# Substitutions in an antibody Fv against ferrous iron transport protein A

The starting design was an antibody Fv set against ferrous iron transport protein A from Eubacteriales, with its heavy chain on the target's helices and its light chain on the strands. All structures and changes in binding described here are computational predictions, not experimental observations.

Target sequence: MPLFKAKPGYTGHIKAVSGNEKIRKFLFTLGCSEGEEITLISILANNYIISVKESRYAIDGKMAKAIEIA

Starting design: VH: EVQLVQSGAEVKKPGSSVKVSCKASGGTFDDYTISWVRQAPGQGLEWMGVILILIDMANYAQKFQGRVTITADESTSTAYMELSSLRSEDTAVYYCARGPKNRGEGTFLYWGQGTLVTVSS VL: NFMLTQPHSVSESPGKTVTISCTRSSGSIESKELQWYQQRPGSAPTTVIYEGSNRPSGVPDRFSGSIDSSSNSASLTISGLKTEDEADYYCQSYDLSLRSSVFGGGTKLTVL

The two are predicted to dock like this:
């Protein structure tokens, strides 16, 4: 399922990253690649607060839709 | 080597707009974010906003929402900050700053030289 | 949102060690989200510490950063003080909920 459908507190591994080339490259620069552990910390309006590679980021719903999880 | 070179000083009248440029060299331009920070005379640093260049997405400080526009031109490796409806309290040195590669929008590693904008009648 | 509070000024003699504090008003201070900048008079800021304790290339190892969770504060420590270290120092952190940066008020370091 896409990450944007997960509830806060979800921790798992990225199965795939979808979207256009720029979306994929952007998420890859944050460390969001296949097999990486990702945590959804919280959702504040359209901001998805994630943790990946020991760093926290805010991504929007479009980016959260691009991250496929178990 | 990373360098950020800004456009020259400007003198503006109240109610007008200013557009400051920030040309980046070193590395791949769209792999980074560019933030804009200003400093009024004798005052501290004040964050204005950021552009995530790869995805062409800008976020602005609430104080400047509606008056600031941050853009980037990948073909020239240049970011821009435009501030409209200028007032005398907008007199400041305006800096661009760039974060590390493969990081989000909250860390500044390299700074431009600054651009003095003076707003007076 | 939160504020970062720094002392207005600190001073110390050449060769000595100084510590500049940065206290976060609400929410936990996180090292991965905390930076320190140096600004000499008339110059642009330069980054001396990022992500709590990392030094950019060219910053001497006498500059160090640390976090104290019990006081919810960060510290910039400068050992072996030199006259060229006389500058304003700003801490900064990122507010993920507002997607915006917060600067401390700055600390003027005088080297006597």
């Amino acid at each position: 399922m896409p990450l944007f459908k997960a509830k806060p507190g979800y921790t798992g591994h990225i199965k795939a990253v979808s979207g256009n080339e720029k979306i994929r490259k952007f998420l890859f620069t944050l460390g969001c690649s296949e097999g990486e552990e990702i945590t959804l910390i919280s959702i504040l309006a359209n901001n998805y607060i994630i943790s990946v590679k020991e760093s926290r980021y805010a991504i929007d719903g479009k980016m959260a839709k691009a991250i496929e999880i178990a | 080597e990373v360098q950020l070179v800004q456009s020259g000083a400007e003198v503006k009248k109240p109610g007008s707009s200013v557009k400051v440029s920030c040309k980046a060299s070193g590395g791949t331009f769209d792999d980074y974010t560019i933030s804009w920070v200003r400093q009024a005379p004798g005052q501290g640093l004040e964050w204005m906003g950021v552009i995530l260049i790869l995805i062409d997405m800008a976020n602005y400080a609430q104080k400047f929402q509606g008056r600031v526009t941050i853009t980037a031109d990948e073909s020239t490796s240049t970011a821009y900050m435009e501030l409209s409806s200028l007032r005398s309290e907008d007199t400041a040195v305006y800096y661009c700053a760039r974060g590390p590669k493969n990081r989000g929008e909250g860390t500044f590693l390299y700074w431009g030289q600054g651009t003095l904008v003076t707003v007076s009648s | 949102n939160f504020m970062l509070t720094q002392p207005h000024s600190v001073s110390e003699s050449p060769g000595k060690t100084v510590t500049i504090s940065c206290t976060r008003s609400s929410g936990s201070i996180e090292s991965k989200e905390l930076q320190w900048y140096q600004q000499r008079p008339g110059s642009a800021p330069t980054t001396v510490i990022y992500e709590g304790s990392n030094r950019p290339s060219g910053v001497p190892d006498r500059f160090s950063g640390s976090i104290d969770s019990s006081s919810n504060s960060a510290s910039l420590t400068i050992s072996g003080l030199k006259t060229e270290d006389e500058a304003d120092y700003y801490c900064q952190s990122y507010d993920l909920s507002l997607r915006s940066s917060v600067f401390g008020g700055g600390t003027k370091l005088t080297v006597l």

Residues are numbered sequentially along each chain, not by an antibody scheme. Heavy-chain Leu52, Leu54 and Ile55 in CDR-H2 gathered around target Phe26, while heavy-chain Asn102 rested on target Thr29. Salt bridges joined heavy-chain Asp30 and Asp31 to target Lys25, and heavy-chain Glu74 to target Lys22.

Light-chain Glu33 paired with target Arg56. In CDR-L3, Leu96 lay against target Ile49, Arg56 and Tyr57, and Arg99 met target Asn47 and Ala58, hydrogen-bonding to the latter's backbone. Each round was built on, and compared with, the best design so far, called the parent.

## Round 1: light-chain Leu96Tyr/Ser97Arg

Light-chain Leu96Tyr/Ser97Arg was predicted to weaken binding greatly. Leu96 had fitted against the target's strands, while Ser97 had only grazed target Leu44 and Asn47. The variant could not be placed reliably. Two larger side chains may have crowded this surface, but their effects could not be separated.

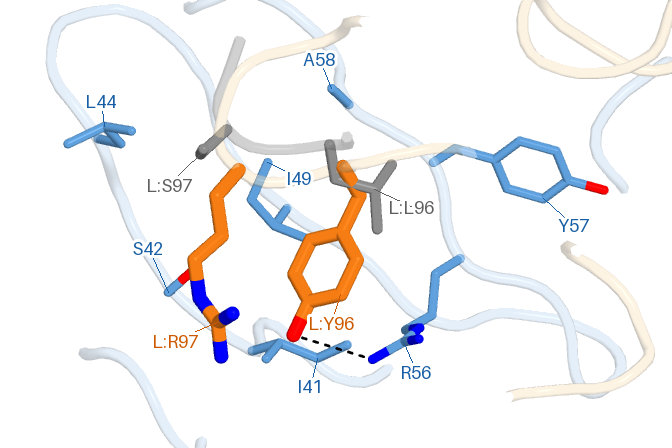
Light-chain Leu96Tyr/Ser97Arg near target Leu44, Ile49, Arg56 and Tyr57, with old side chains gray, new ones orange and target residues blue. Here and below, any dashes link polar atoms that lie close in one sampled model; the text follows the consensus of the predictions, so the two can differ.

## Round 2: heavy-chain Asp30Glu/light-chain Glu33Leu

With heavy-chain Asp30Glu/light-chain Glu33Leu, the modelled interface deteriorated. Both positions lost their salt bridges: the new glutamate only brushed target Lys25, and the uncharged leucine made no lasting contact. Light-chain Glu30 took over the pairing with target Arg56, apparently without making up the loss.

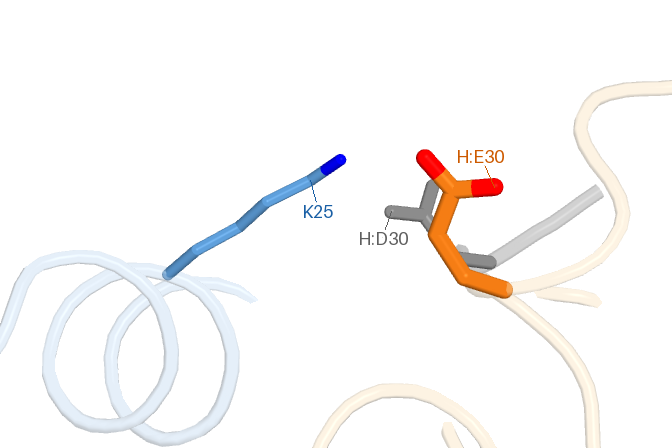
Heavy-chain Asp30Glu beside target Lys25.

## Round 3: light-chain Arg99Thr

Light-chain Arg99Thr made the Fv far less likely to bind, by the model. Arginine had reached target Asn47 and Ala58, whereas the variant had no dependable placement. Short, branched threonine probably could not supply the same reach and polar contacts.

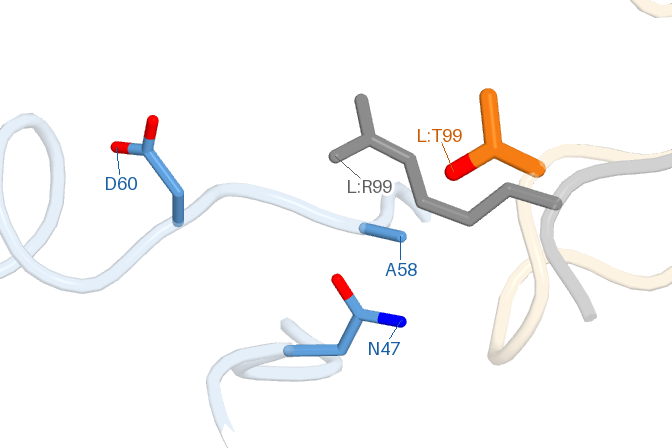
Light-chain Arg99Thr, overlaid on the parent's pose, near target Asn47, Ala58 and Asp60.

## Round 4: light-chain Arg99Phe

Light-chain Arg99Phe was predicted to impair binding severely. Again, no reliable arrangement with the target emerged. Phenylalanine is large but lacks arginine's flexibility, charge and hydrogen-bond donors, which suggested that bulk alone was not enough beside target Asn47 and Ala58.

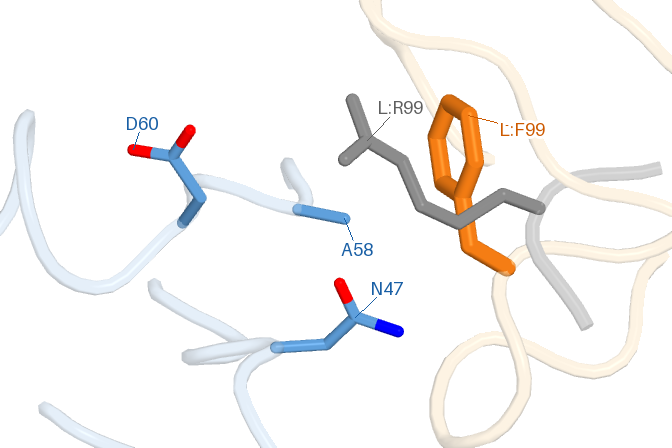
Light-chain Arg99Phe near target Asn47, Ala58 and Asp60.

## Round 5: heavy-chain Asp30Glu

On its own, heavy-chain Asp30Glu was predicted to strengthen binding, and the variant became the parent. The salt bridge to target Lys25 disappeared and the longer side chain found no steady partner, so its contacts did not explain the gain. The result did point to light-chain Glu33Leu as the liability in round 2.

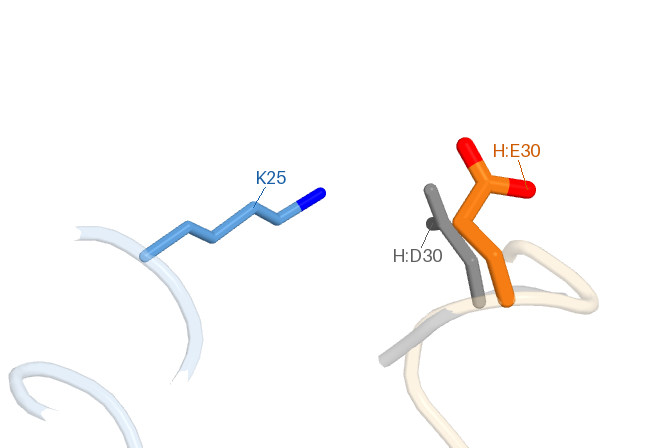
Heavy-chain Asp30Glu with target Lys25.

## Round 6: light-chain Glu33Gln/Ser101Ala

The light-chain Glu33Gln/Ser101Ala variant was predicted to bind more weakly. Glutamine kept glutamate's shape without its charge, and the salt bridge to target Arg56 faded to a glancing contact, although light-chain Glu30 again stepped in. Position 101 had no persistent target contact before or after, making the lost charge the likelier cause.

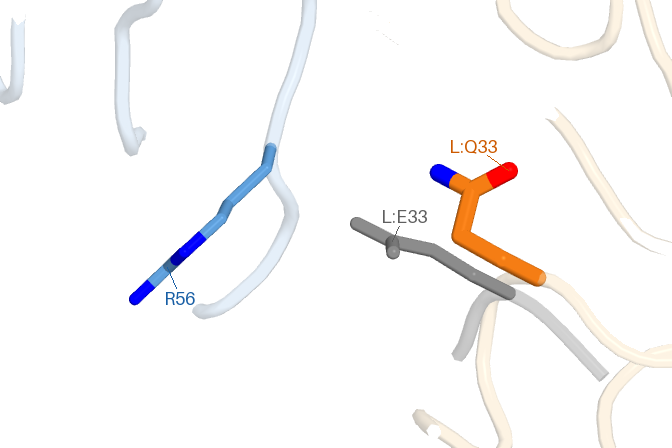
Light-chain Glu33Gln beside target Arg56.

## Round 7: heavy-chain Glu105Tyr/light-chain Leu96Thr

Heavy-chain Glu105Tyr/light-chain Leu96Thr was predicted to weaken binding sharply. In the parent, Glu105 only skimmed target Ala58, whereas Leu96 lay against target Ile49, Arg56, Tyr57 and Ala58 and made a backbone hydrogen bond to Asn47. The variant's position on the target was uncertain. Losing leucine's nonpolar surface was a plausible cause, though neither substitution was tested alone.

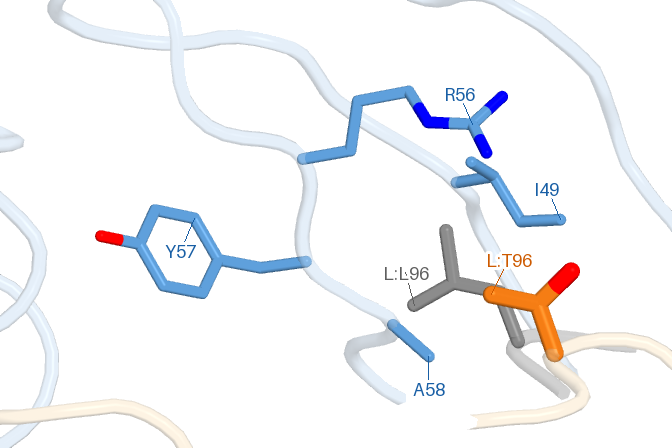
Light-chain Leu96Thr, overlaid on the parent's pose, near target Ile49, Arg56, Tyr57 and Ala58.

## Round 8: light-chain Glu30Asp

Light-chain Glu30Asp left the Fv less likely to bind, by the model. Glutamate had rested against target Arg56, and the shorter aspartate formed a salt bridge with it. Glutamate's packing may have been worth more, since charged groups pay to shed water when they pair.

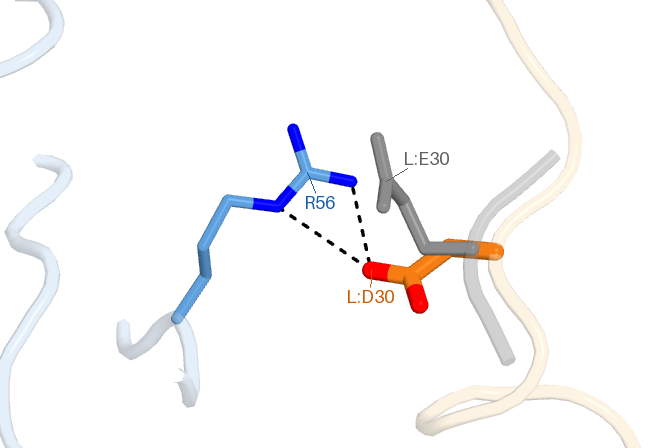
Light-chain Glu30Asp beside target Arg56.

## Round 9: heavy-chain Ile55Pro/light-chain Arg99Lys

With heavy-chain Ile55Pro/light-chain Arg99Lys, the Fv was predicted to bind far more weakly. Ile55 had covered target Phe26 and Met63, and Arg99 had held target Asn47 and Ala58; the new contacts could not be established. Proline may have distorted CDR-H2, and lysine, though positive, lacks arginine's broad guanidinium group. Either could have been responsible.

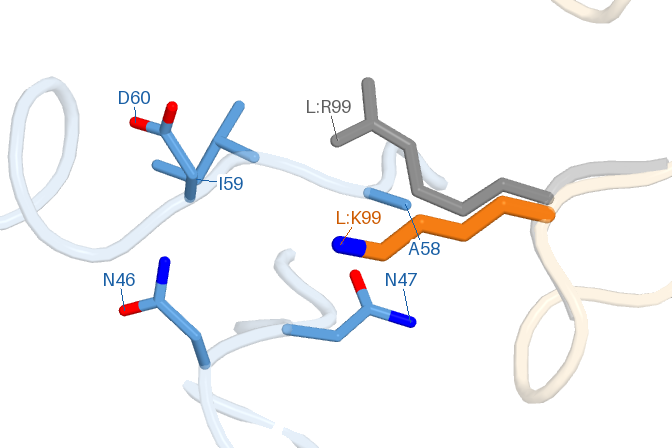
Light-chain Arg99Lys, overlaid on the parent's pose, near target Asn47, Ala58 and Asp60.

## Round 10: heavy-chain Leu52Gln/Asn102Leu

Heavy-chain Leu52Gln/Asn102Leu left predicted binding about the same, and the parent was kept. Glutamine lay on target Phe26 as leucine had. Leu102 settled on target Thr29, where asparagine had only brushed Thr29, Leu30 and Tyr57. Both changes may have been neutral, or they may have cancelled out.

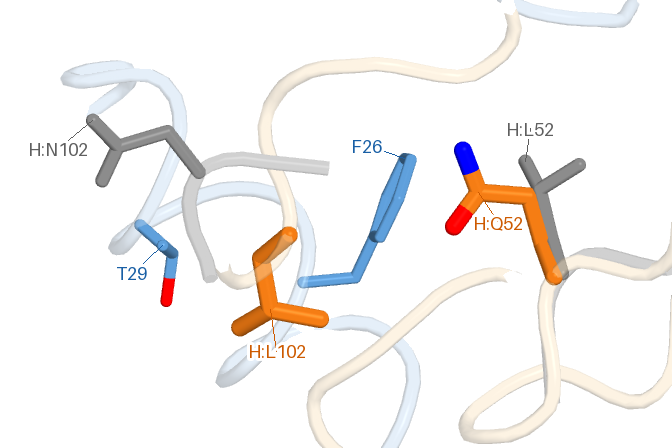
Heavy-chain Leu52Gln/Asn102Leu near target Phe26 and Thr29, with the parent overlaid on the new pose.

## Round 11: heavy-chain Met57Thr/Lys101Ile

Heavy-chain Met57Thr/Lys101Ile was predicted to improve binding, and both substitutions were carried forward. Position 57 gave up a marginal contact with target Asp60. Lys101 had lacked a steady partner, but isoleucine pressed against target Phe26 and Thr29, and heavy-chain Glu30 gained a salt bridge to target Lys25. Added nonpolar cover on the helix probably helped, although the pair shared the credit.

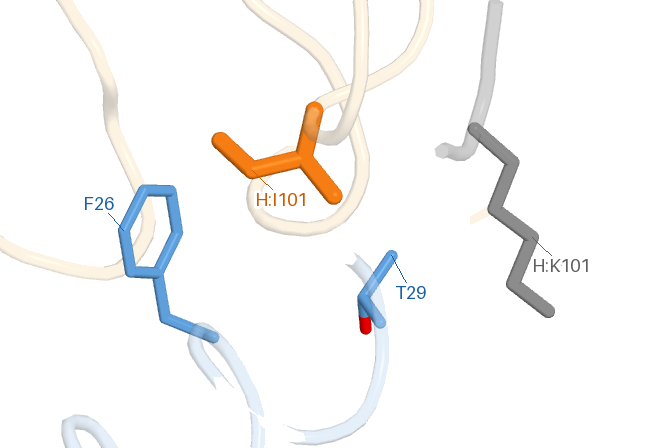
Heavy-chain Lys101Ile near target Phe26 and Thr29, with the parent overlaid on the new pose.

## Round 12: heavy-chain Asn102Thr/light-chain Ser101Ala

The heavy-chain Asn102Thr/light-chain Ser101Ala variant was predicted to bind more tightly and became the parent. Threonine kept the contact with target Thr29 and added Leu30, a neighbor that may suit its methyl group. Light-chain position 101 still made no lasting contact, and light-chain Leu96 lost its packing against target Tyr57. An indirect contribution from the alanine could not be excluded.

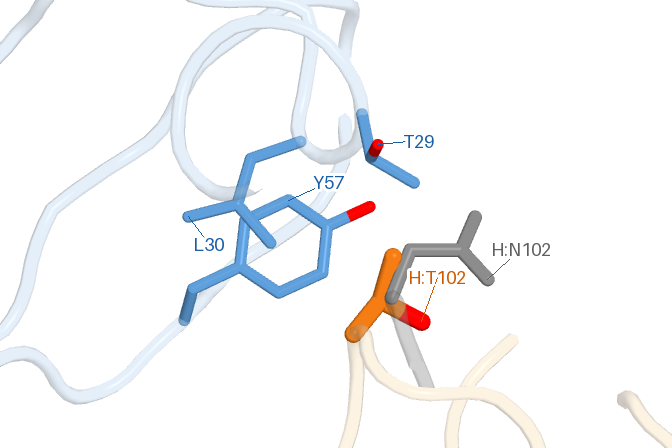
Heavy-chain Asn102Thr near target Thr29, Leu30 and Tyr57.

## Round 13: heavy-chain Ala58Thr

Heavy-chain Ala58Thr made no clear difference to predicted binding and was not retained. Neither side chain engaged the target steadily, which probably explained the tolerance.

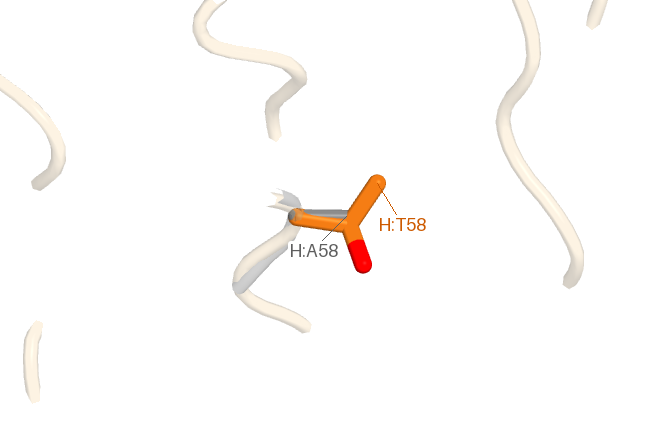
Heavy-chain Ala58Thr, with no target residue close enough to draw.

## Round 14: heavy-chain Leu52Ile/light-chain Arg99Leu

With heavy-chain Leu52Ile/light-chain Arg99Leu, the modelled interface deteriorated greatly. Position 52 stayed on target Phe26, and Leu99 touched target Ala58 as well as arginine's partner, Asn47. However, light-chain Leu96 lost its own contact with Ala58 and its backbone hydrogen bond to Asn47. This suggested that arginine helped seat the whole loop, though the isoleucine may also have mattered.

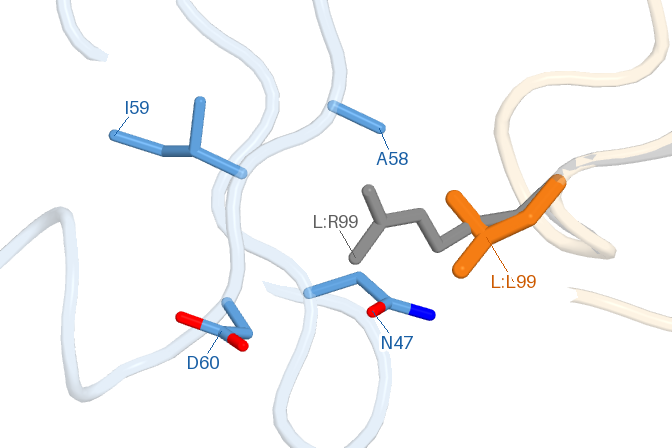
Light-chain Arg99Leu near target Asn47, Ala58, Ile59 and Asp60.

## Round 15: light-chain Ser97Gly/Arg99Phe

Light-chain Ser97Gly/Arg99Phe was predicted to impair binding severely. Glycine preserved serine's backbone hydrogen bond to target Asn47, while position 99 shifted from Asn47 to target Ala58. Hydrogen bonds vanished between light-chain Leu96 and target Asn47, and between heavy-chain Arg103 and the target's Arg56 backbone. Heavy-chain Thr102 also came away from target Thr29. Given round 4, phenylalanine was the likelier cause.

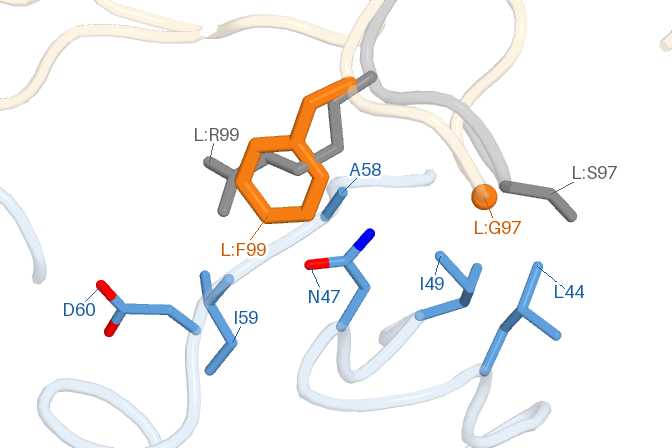
Light-chain Ser97Gly/Arg99Phe near target Leu44, Asn47, Ile49 and Ala58.

## The final design

The best design came from round 12 and was predicted to bind far more tightly than the start, with a confidently modelled interface. It carried heavy-chain Asp30Glu/Met57Thr/Lys101Ile/Asn102Thr and light-chain Ser101Ala.

Final design: VH: EVQLVQSGAEVKKPGSSVKVSCKASGGTFEDYTISWVRQAPGQGLEWMGVILILIDTANYAQKFQGRVTITADESTSTAYMELSSLRSEDTAVYYCARGPITRGEGTFLYWGQGTLVTVSS VL: NFMLTQPHSVSESPGKTVTISCTRSSGSIESKELQWYQQRPGSAPTTVIYEGSNRPSGVPDRFSGSIDSSSNSASLTISGLKTEDEADYYCQSYDLSLRSAVFGGGTKLTVL

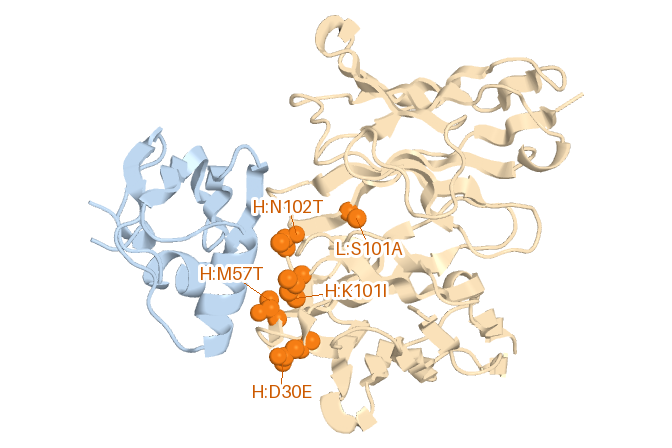
The final complex, with the target pale blue, the Fv pale orange and side chains that differ from the start as orange spheres.

## What this target wants from a binder

On the helices, the predictions favored nonpolar cover around target Phe26 from heavy-chain Leu52, Leu54, Ile55 and Ile101, with Thr102 against target Thr29 and Leu30. Acidic residues bordered this patch: in the final model, heavy-chain Glu30 and Asp31 paired with target Lys22 and Lys25, respectively.

On the strands, they favored glutamate at light-chain positions 30 and 33 near target Arg56, leucine at light-chain 96 against target Ile49, and arginine at light-chain 99 beside target Asn47. Backbone hydrogen bonds from CDR-L3 to target Asn47, and a bond from heavy-chain Arg103 to the target's Arg56 backbone, completed the site.

In the light chain, the predictions argued against neutralizing Glu33, shortening Glu30 and, on the evidence of paired substitutions, replacing Leu96. Above all they favored keeping Arg99, since every variant without it was predicted to bind far more weakly.